Student: What surface does this minibinder cover on its target, an antitoxin SocA-like Panacea domain-containing protein from Fusobacterium?

Target: MSNLDKICSLIFYKDNNISNLVLQKLLYFIQAYSLVKYGKEAFTEEIEAWMYGPVVPEAYYNVKNNNNFYKNNDYQMLDEKTSGIVEEVVDVFGKINPFVLVDLTHSYSPWKNAWENIGWNAIIDTKDIAEYHRERGNENNGSIF

Starting design: MSELEKFIKDYLDKFAKEAQKKFRKFFDKAKKKNGGDEDSDEVKAVQKAYIEFEEEMVDLQEKLVDAVRKAEQ

Backbone model:
Amino acid sequence: MSNLDKICSLIFYKDNNISNLVLQKLLYFIQAYSLVKYGKEAFTEEIEAWMYGPVVPEAYYNVKNNNNFYKNNDYQMLDEKTSGIVEEVVDVFGKINPFVLVDLTHSYSPWKNAWENIGWNAIIDTKDIAEYHRERGNENNGSIF
Amino acid sequence: MSELEKFIKDYLDKFAKEAQKKFRKFFDKAKKKNGGDEDSDEVKAVQKAYIEFEEEMVDLQEKLVDAVRKAEQ
């Protein structure tokens, strides 16, 4: 059982009706936050650049194929540090307008550079995510988003 | 990637961007009409339609690219 499975389980526990689009944006924010705060990935699965922003294809298709795939108790096995990140990201971004979430992730260079230089399905390098959001925090009074 | 596959991807990307702009305008109009309330039924209907549109665009792109690749084998 992957950390991605546990993270998605926690997200659906906090918001049972979250859309697949919003889920993917929350996963990007969770990964970025973990990389900046703890210097490590929250999950190891790849993040790709899609037309509507960053997507974790494994999670995308699991939900697309079974809307209830993550509606379980797997979140109970997630470590405390990662759980804390997930809860904070869901609380801040989980009810935000999906147009805003897409615009935000489009404005960040990790998605933009992958999309513009390689295109559809380009892998977004976690080093780029970490570097960009760390610098954003330095220039934006600690706000990495 | 063939010229046909590239055309399909570029066209769908352009169409999706244009549609997103129009959905955003409908969202802003619905929100203003409802006093800024993003939880109103009208605003929620626009959000739902946008989410469904995005999912269908992904499905369409995958279907068309697959068909072109099979035809060009």
């Amino acid at each position: 059982m992957s950390n991605l499975d546990k993270i998605c389980s926690l997200i659906f526990y906090k918001d049972n009706n979250i859309s697949n689009l919003v889920l993917q944006k929350l996963l990007y924010f969770i990964q970025a936050y973990s990389l900046v705060k703890y210097g490590k990935e929250a999950f190891t699965e790849e993040i790709e650049a899609w037309m509507y922003g960053p997507v974790v294809p494994e999670a995308y298709y699991n939900v697309k194929n079974n809307n209830n795939f993550y509606k379980n108790n797997d979140y109970q096995m997630l470590d405390e540090k990662t759980s804390g990140i997930v809860e904070e990201v869901v609380d801040v971004f989980g009810k935000i307008n999906p147009f805003v979430l897409v615009d935000l992730t489009h404005s960040y260079s990790p998605w933009k550079n992958a999309w513009e230089n390689i295109g559809w399905n380009a892998i977004i390098d976690t080093k780029d995510i970490a570097e960009y959001h760390r610098e954003r925090g330095n220039e934006n009074n600690g706000s990495i988003f | 990637m063939s010229e046909l596959e590239k055309f399909i991807k570029d066209y769908l990307d352009k169409f999706a961007k244009e549609a997103q702009k129009k959905f955003r305008k409908f969202f802003d109009k619905a929100k203003k009409k409802n006093g800024g309330d993003e939880d109103s039924d009208e605003v929620k209907a626009v959000q739902k339609a946008y989410i469904e549109f995005e999912e269908e665009m992904v499905d369409l792109q995958e279907k068309l690219v697959d068909a072109v690749r099979k035809a060009e084998q």

Tutor: Two binder helices cover a largely hydrophobic patch that includes target W50, M51, Y52, F99 and W120, along with the charged D103 and K64. All structures and outcomes here are inferred by computation rather than measured.

Student: How does the candidate R24K/Y50I/E54D rank against the start, our working design?

Tutor: Level in predicted binding, so the start stays. The binder shifts: position 24 loses target F99 and its salt bridge to D103, while position 50 trades F99 for Y52. Binder D54 hydrogen-bonds to the target backbone at M51 and Y52, perhaps compensating.

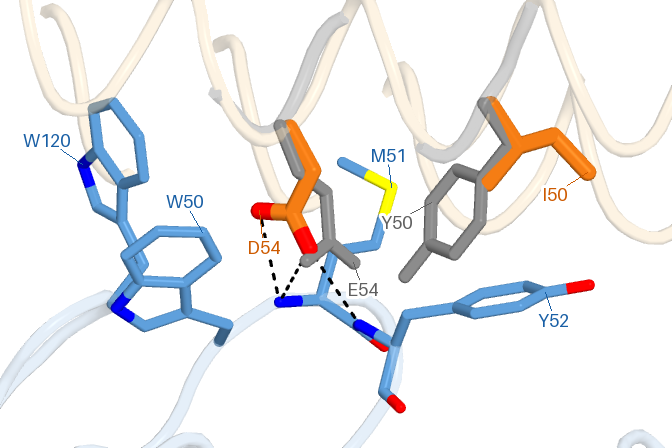
E54D and Y50I near target W50, M51 and Y52, with the old binder overlaid on the new pose (old side chains gray, new orange, target blue). The close-ups each come from a single predicted structure, whose polar contacts are dashed; the text goes by what most predictions agree on, which may be fewer bonds.

Student: Is binding preserved with D66K?

Tutor: Essentially, the prediction says, and the change is left out. Neither side chain keeps hold of the target, which may be why reversing the charge matters little.

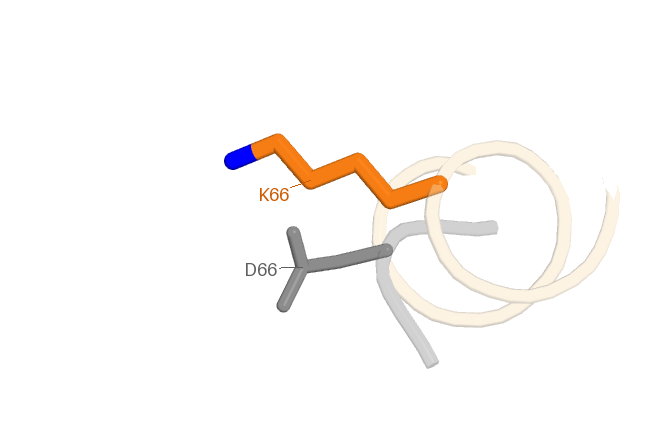
D66K, with no target residue close enough to draw.

Student: True or false: F27W/Q47F/E55L binds less tightly.

Tutor: True, as predicted. Binder F27 originally meets target N97 and F99, Q47 meets P98, and E55 grazes N20 and Y60. The candidate cannot be placed reliably. Larger rings might crowd the site, but no single change can be blamed.

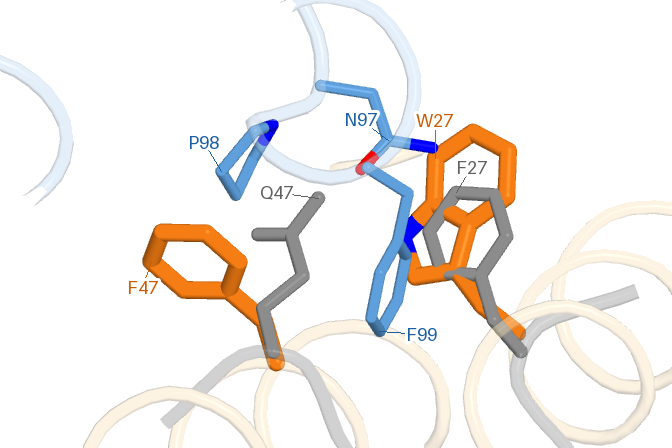
F27W and Q47F with target N97, P98 and F99.

Student: What does V58I do to predicted binding?

Tutor: Improvement, so this becomes the working design. Valine rests against target W50, whereas isoleucine also reaches L21, Y52 and Y60. Its extra carbon probably fills this hydrophobic pocket better.

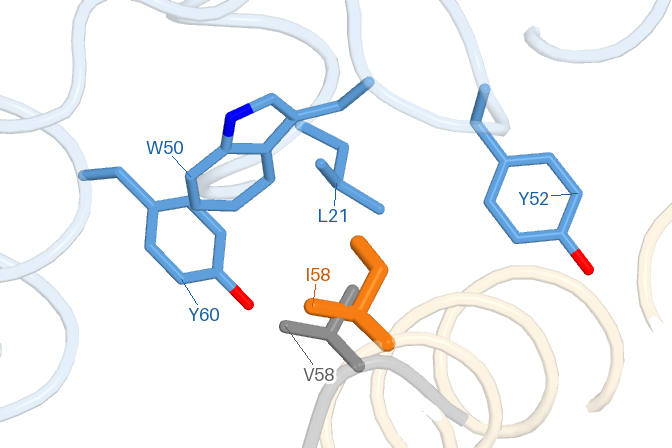
V58I among target L21, W50, Y52 and Y60.

Student: Where does I58L rank against that design?

Tutor: Below it in predicted binding. Leucine touches the same target residues, so the contacts don't explain the drop. Its different branching may fit less comfortably.

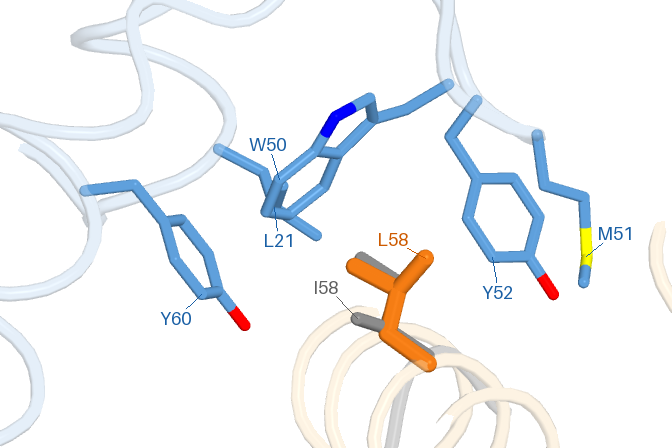
I58L with target L21, W50, M51, Y52 and Y60.

Student: Does F53M preserve binding?

Tutor: No, predicted binding is reduced. Both side chains only brush target Y52, and binder D13 even gains contact with target W115. The cause is unclear, though the ring might support the binder's own fold.

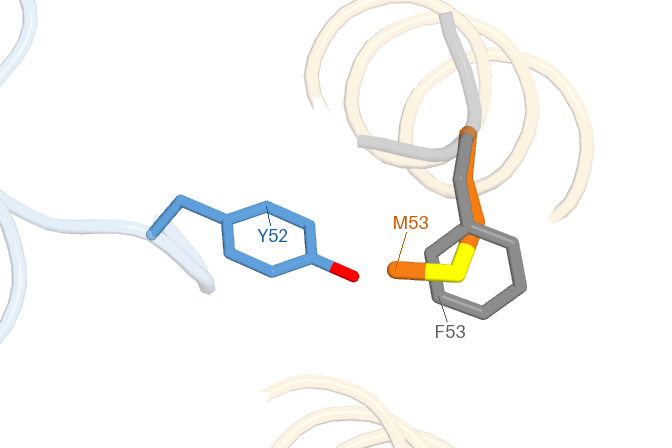
F53M beside target Y52.

Student: True or false: E54N weakens binding.

Tutor: False; modelled binding is roughly equal, so glutamate stays. The shorter, neutral asparagine still meets target L21 and Y52, suggesting that the charge is dispensable.

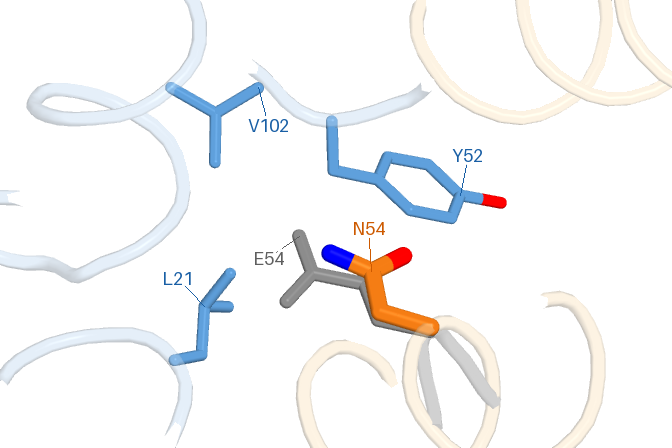
E54N near target L21, Y52 and V102.

Student: A verdict on the predicted effect of E54M?

Tutor: Decline. Methionine keeps target L21 and Y52, but binder R24 loses target F99 and binder I58 loses target L21. A long hydrophobic chain here may disturb the surrounding fit.

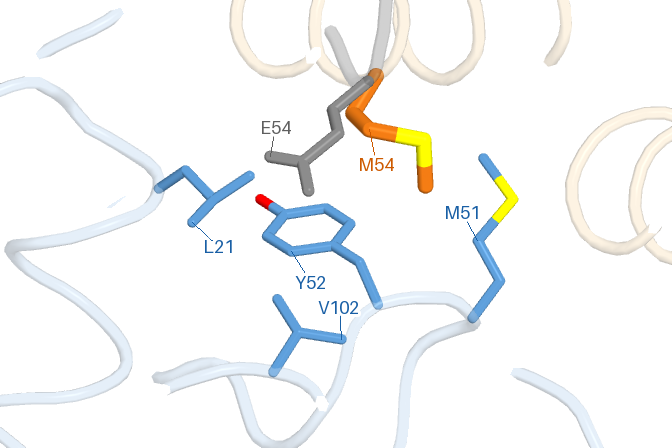
E54M near target L21, M51, Y52 and V102.

Student: How should E54A be ranked?

Tutor: Above the working design in predicted binding, and it is carried forward. Alanine touches only target Y52, while binder Y50 gains target L21, Q47 gains N97, and D13 gains W115. A small, helix-favoring residue may let its neighbors settle closer. Binder I58 loses target L21 here too, so that loss alone cannot explain methionine's result.

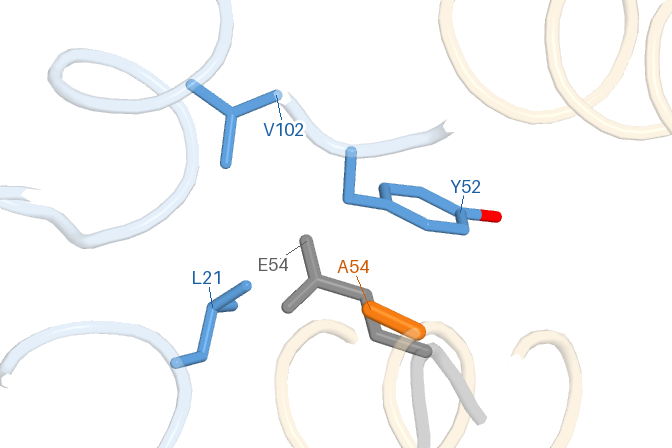
E54A with target L21, Y52 and V102.

Student: Is binding maintained with K6R?

Tutor: Yes, it is expected to be much the same, and lysine stays. The positive charge is conserved, and neither residue steadily touches the target.

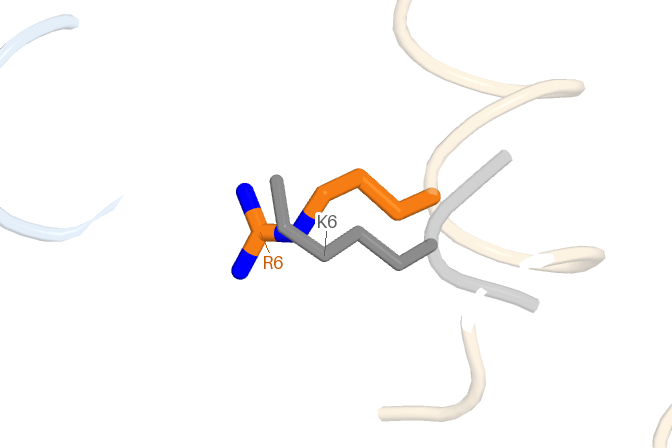
K6R, with no target residue near enough to show.

Student: True or false: K9Q binds less tightly.

Tutor: False; it is predicted to bind more tightly, and is kept. Lysine leans on target W120, whereas glutamine contacts W115 and hydrogen-bonds to the backbones of both tryptophans. Its amide seems to suit this exposed backbone. Binder R69 also gains hydrogen bonds to target N121 and the W120 backbone.

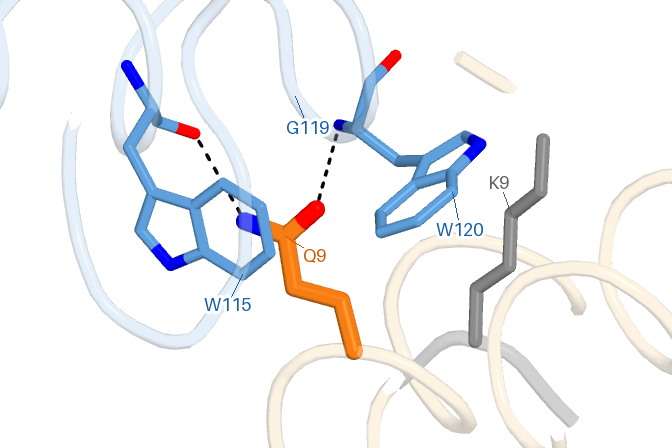
K9Q beside target W115, G119 and W120.

Student: What is the computed consequence of Y50M?

Tutor: None, so tyrosine stays. Its ring spans target L21, Y52, P98 and F99, while methionine keeps only F99, and binder Q20 loses hydrogen bonds. Binder A54 gains target F99, but the contacts don't fully explain the tolerance.

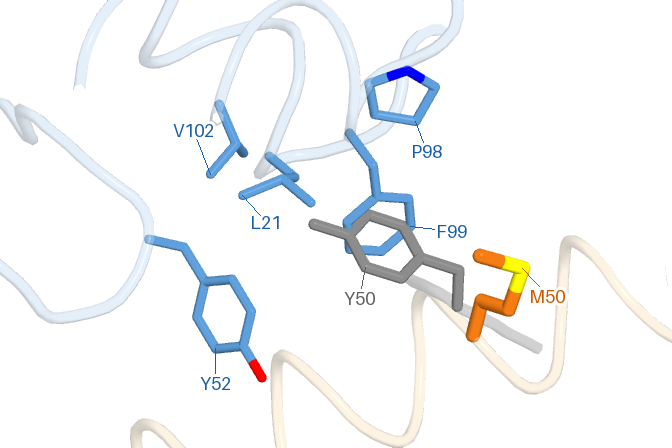
Y50M among target L21, Y52, P98 and F99.

Student: Where does D13H/R24E/R69Y rank?

Tutor: Level in the prediction, and it is not adopted. Binder E24 puts a negative charge near target D103 in place of a salt bridge, and position 69 loses its hydrogen bonds. Binder H13 stops hydrogen-bonding to target W115 but lies against it and H106. Added packing here and elsewhere may offset the losses.

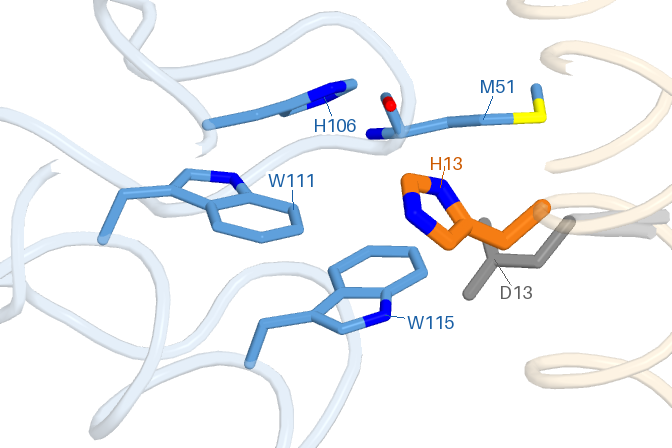
D13H near target M51, H106, W111 and W115.

Student: Does binding hold with V65M?

Tutor: Yes, essentially, as modelled, and valine remains. Either hydrophobic side chain rests on target W120, although with methionine binder R69 loses its hydrogen bond to that residue's backbone.

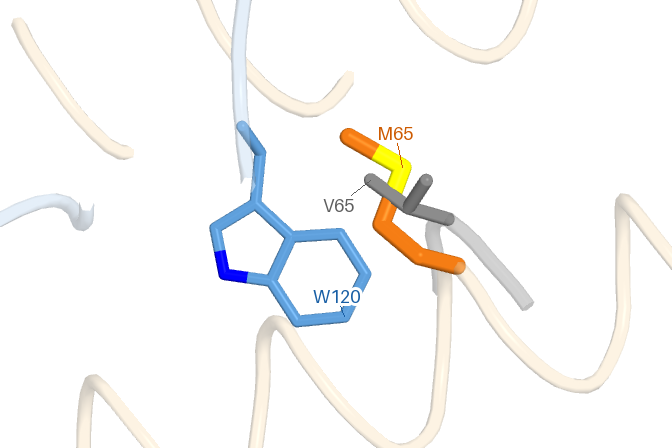
V65M beside target W120.

Student: True or false: I58M loosens binding.

Tutor: False; computed binding is about equal, so isoleucine stays. Methionine keeps target W50 and Y52 and exchanges W120, which isoleucine now touches, for Y60. Its flexible chain may adapt more easily than leucine's branched one.

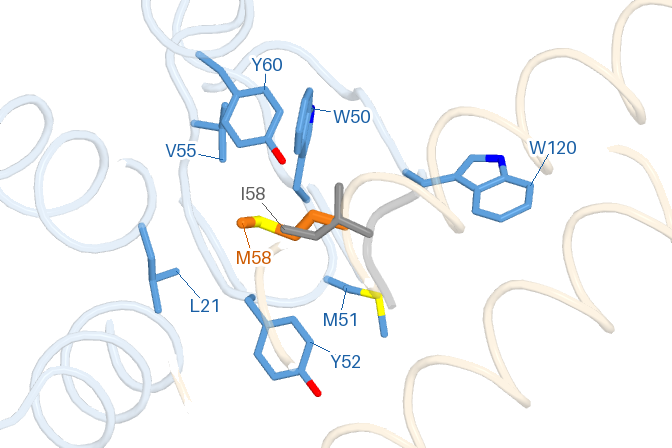
I58M with target residues including W50, Y52, Y60 and W120.

Student: A verdict on K6R/R24K/Q61M?

Tutor: Improvement, by prediction, and all three enter the working design. Binder R6 has no lasting contact, and K24 preserves the contact with target F99 and the salt bridge to D103. Binder M61 meets target M51 and W120 as glutamine does, but is more hydrophobic. That plausibly suits these neighbors, though no candidate isolates it.

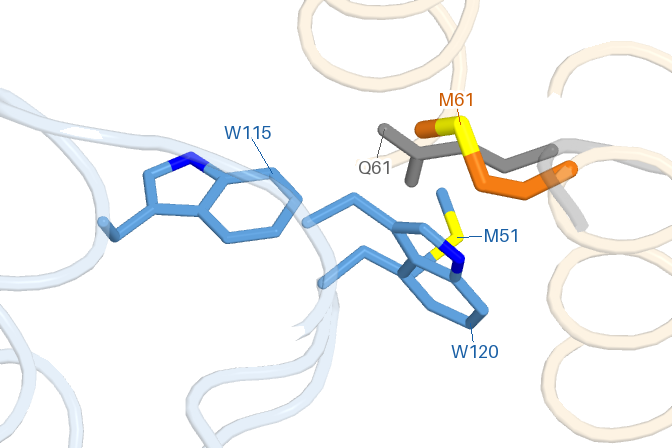
Q61M near target M51, W115 and W120.

Student: How does A16P/F27Y/A54K rank?

Tutor: Far below the working design in predicted binding. The binder moves, its P16 loses target Y52, and its Y27 trades target N97 for L21. Binder K54 leaves target Y52 for a salt bridge with D103 and a hydrogen bond to H106, while binder Q9 loses its hydrogen bond. Proline may disrupt the first helix and lysine may be too bulky, but their effects cannot be separated.

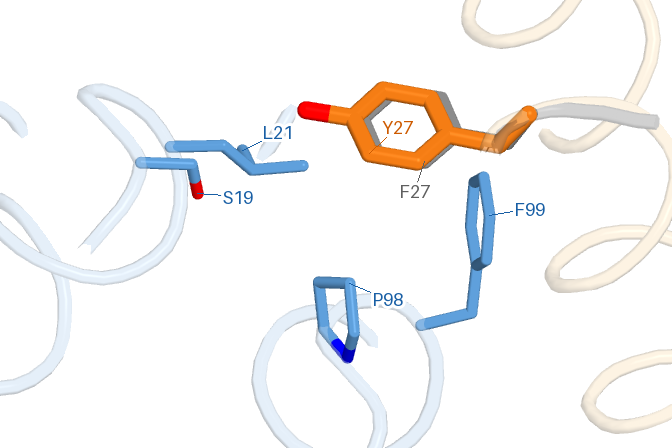
F27Y near target S19, L21, P98 and F99, with the old binder overlaid on the new pose.

Student: Is binding preserved with D41P?

Tutor: Yes, predicted binding hardly moves, and aspartate stays. Neither residue engages the target steadily, and proline may be tolerated this early in the second helix.

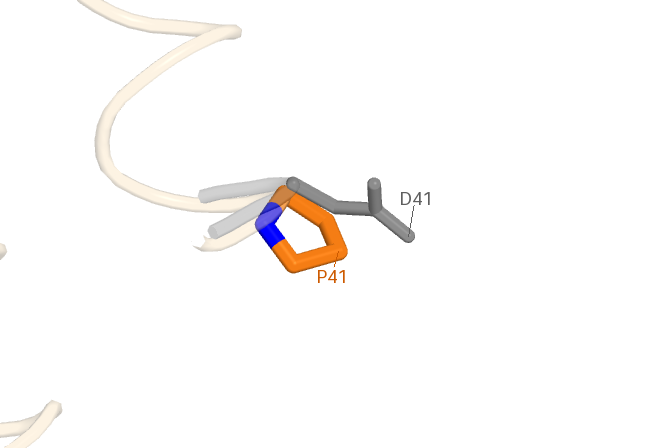
D41P, with no target residue within drawing range.

Student: Which design comes out best overall?

Tutor: The one carrying K6R/K9Q/R24K/E54A/V58I/Q61M. It is predicted to bind far better than the start, with a confidently modelled interface.

Final design: MSELERFIQDYLDKFAKEAQKKFKKFFDKAKKKNGGDEDSDEVKAVQKAYIEFAEEMIDLMEKLVDAVRKAEQ

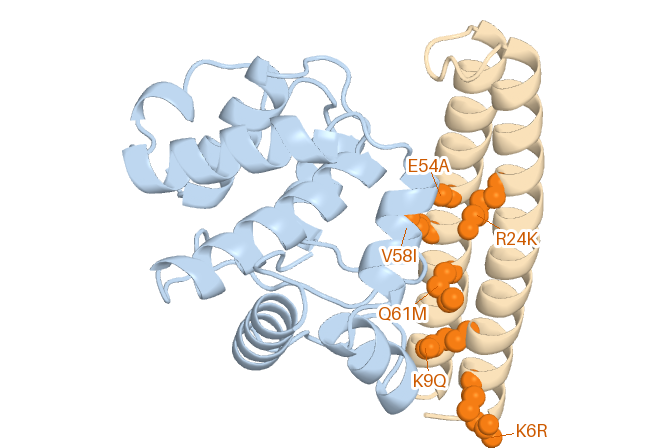
The final complex, with the target pale blue, the binder pale orange and side chains that differ from the start as orange spheres.

Student: What does this target want from a binder?

Tutor: The predictions favor a hydrophobic center with carefully sized side chains. That means small alanine at binder position 54 against target Y52, and isoleucine or methionine at 58 against W50 and Y52. Methionine at 61 fits beside target M51 and W120, although its support comes from a combined change.

Around that center, they favor glutamine at binder position 9, hydrogen-bonding to the target's W120 backbone. Binder F23, F27 and Y50 cover target F99, and binder K24 and D59 pair with target D103 and K64, though the ring at 50 and the positive charge at 24 appear replaceable.

They disfavor leucine at binder position 58 and methionine at 53 or 54. They also argue against F27W/Q47F/E55L and especially A16P/F27Y/A54K, each judged only as a group.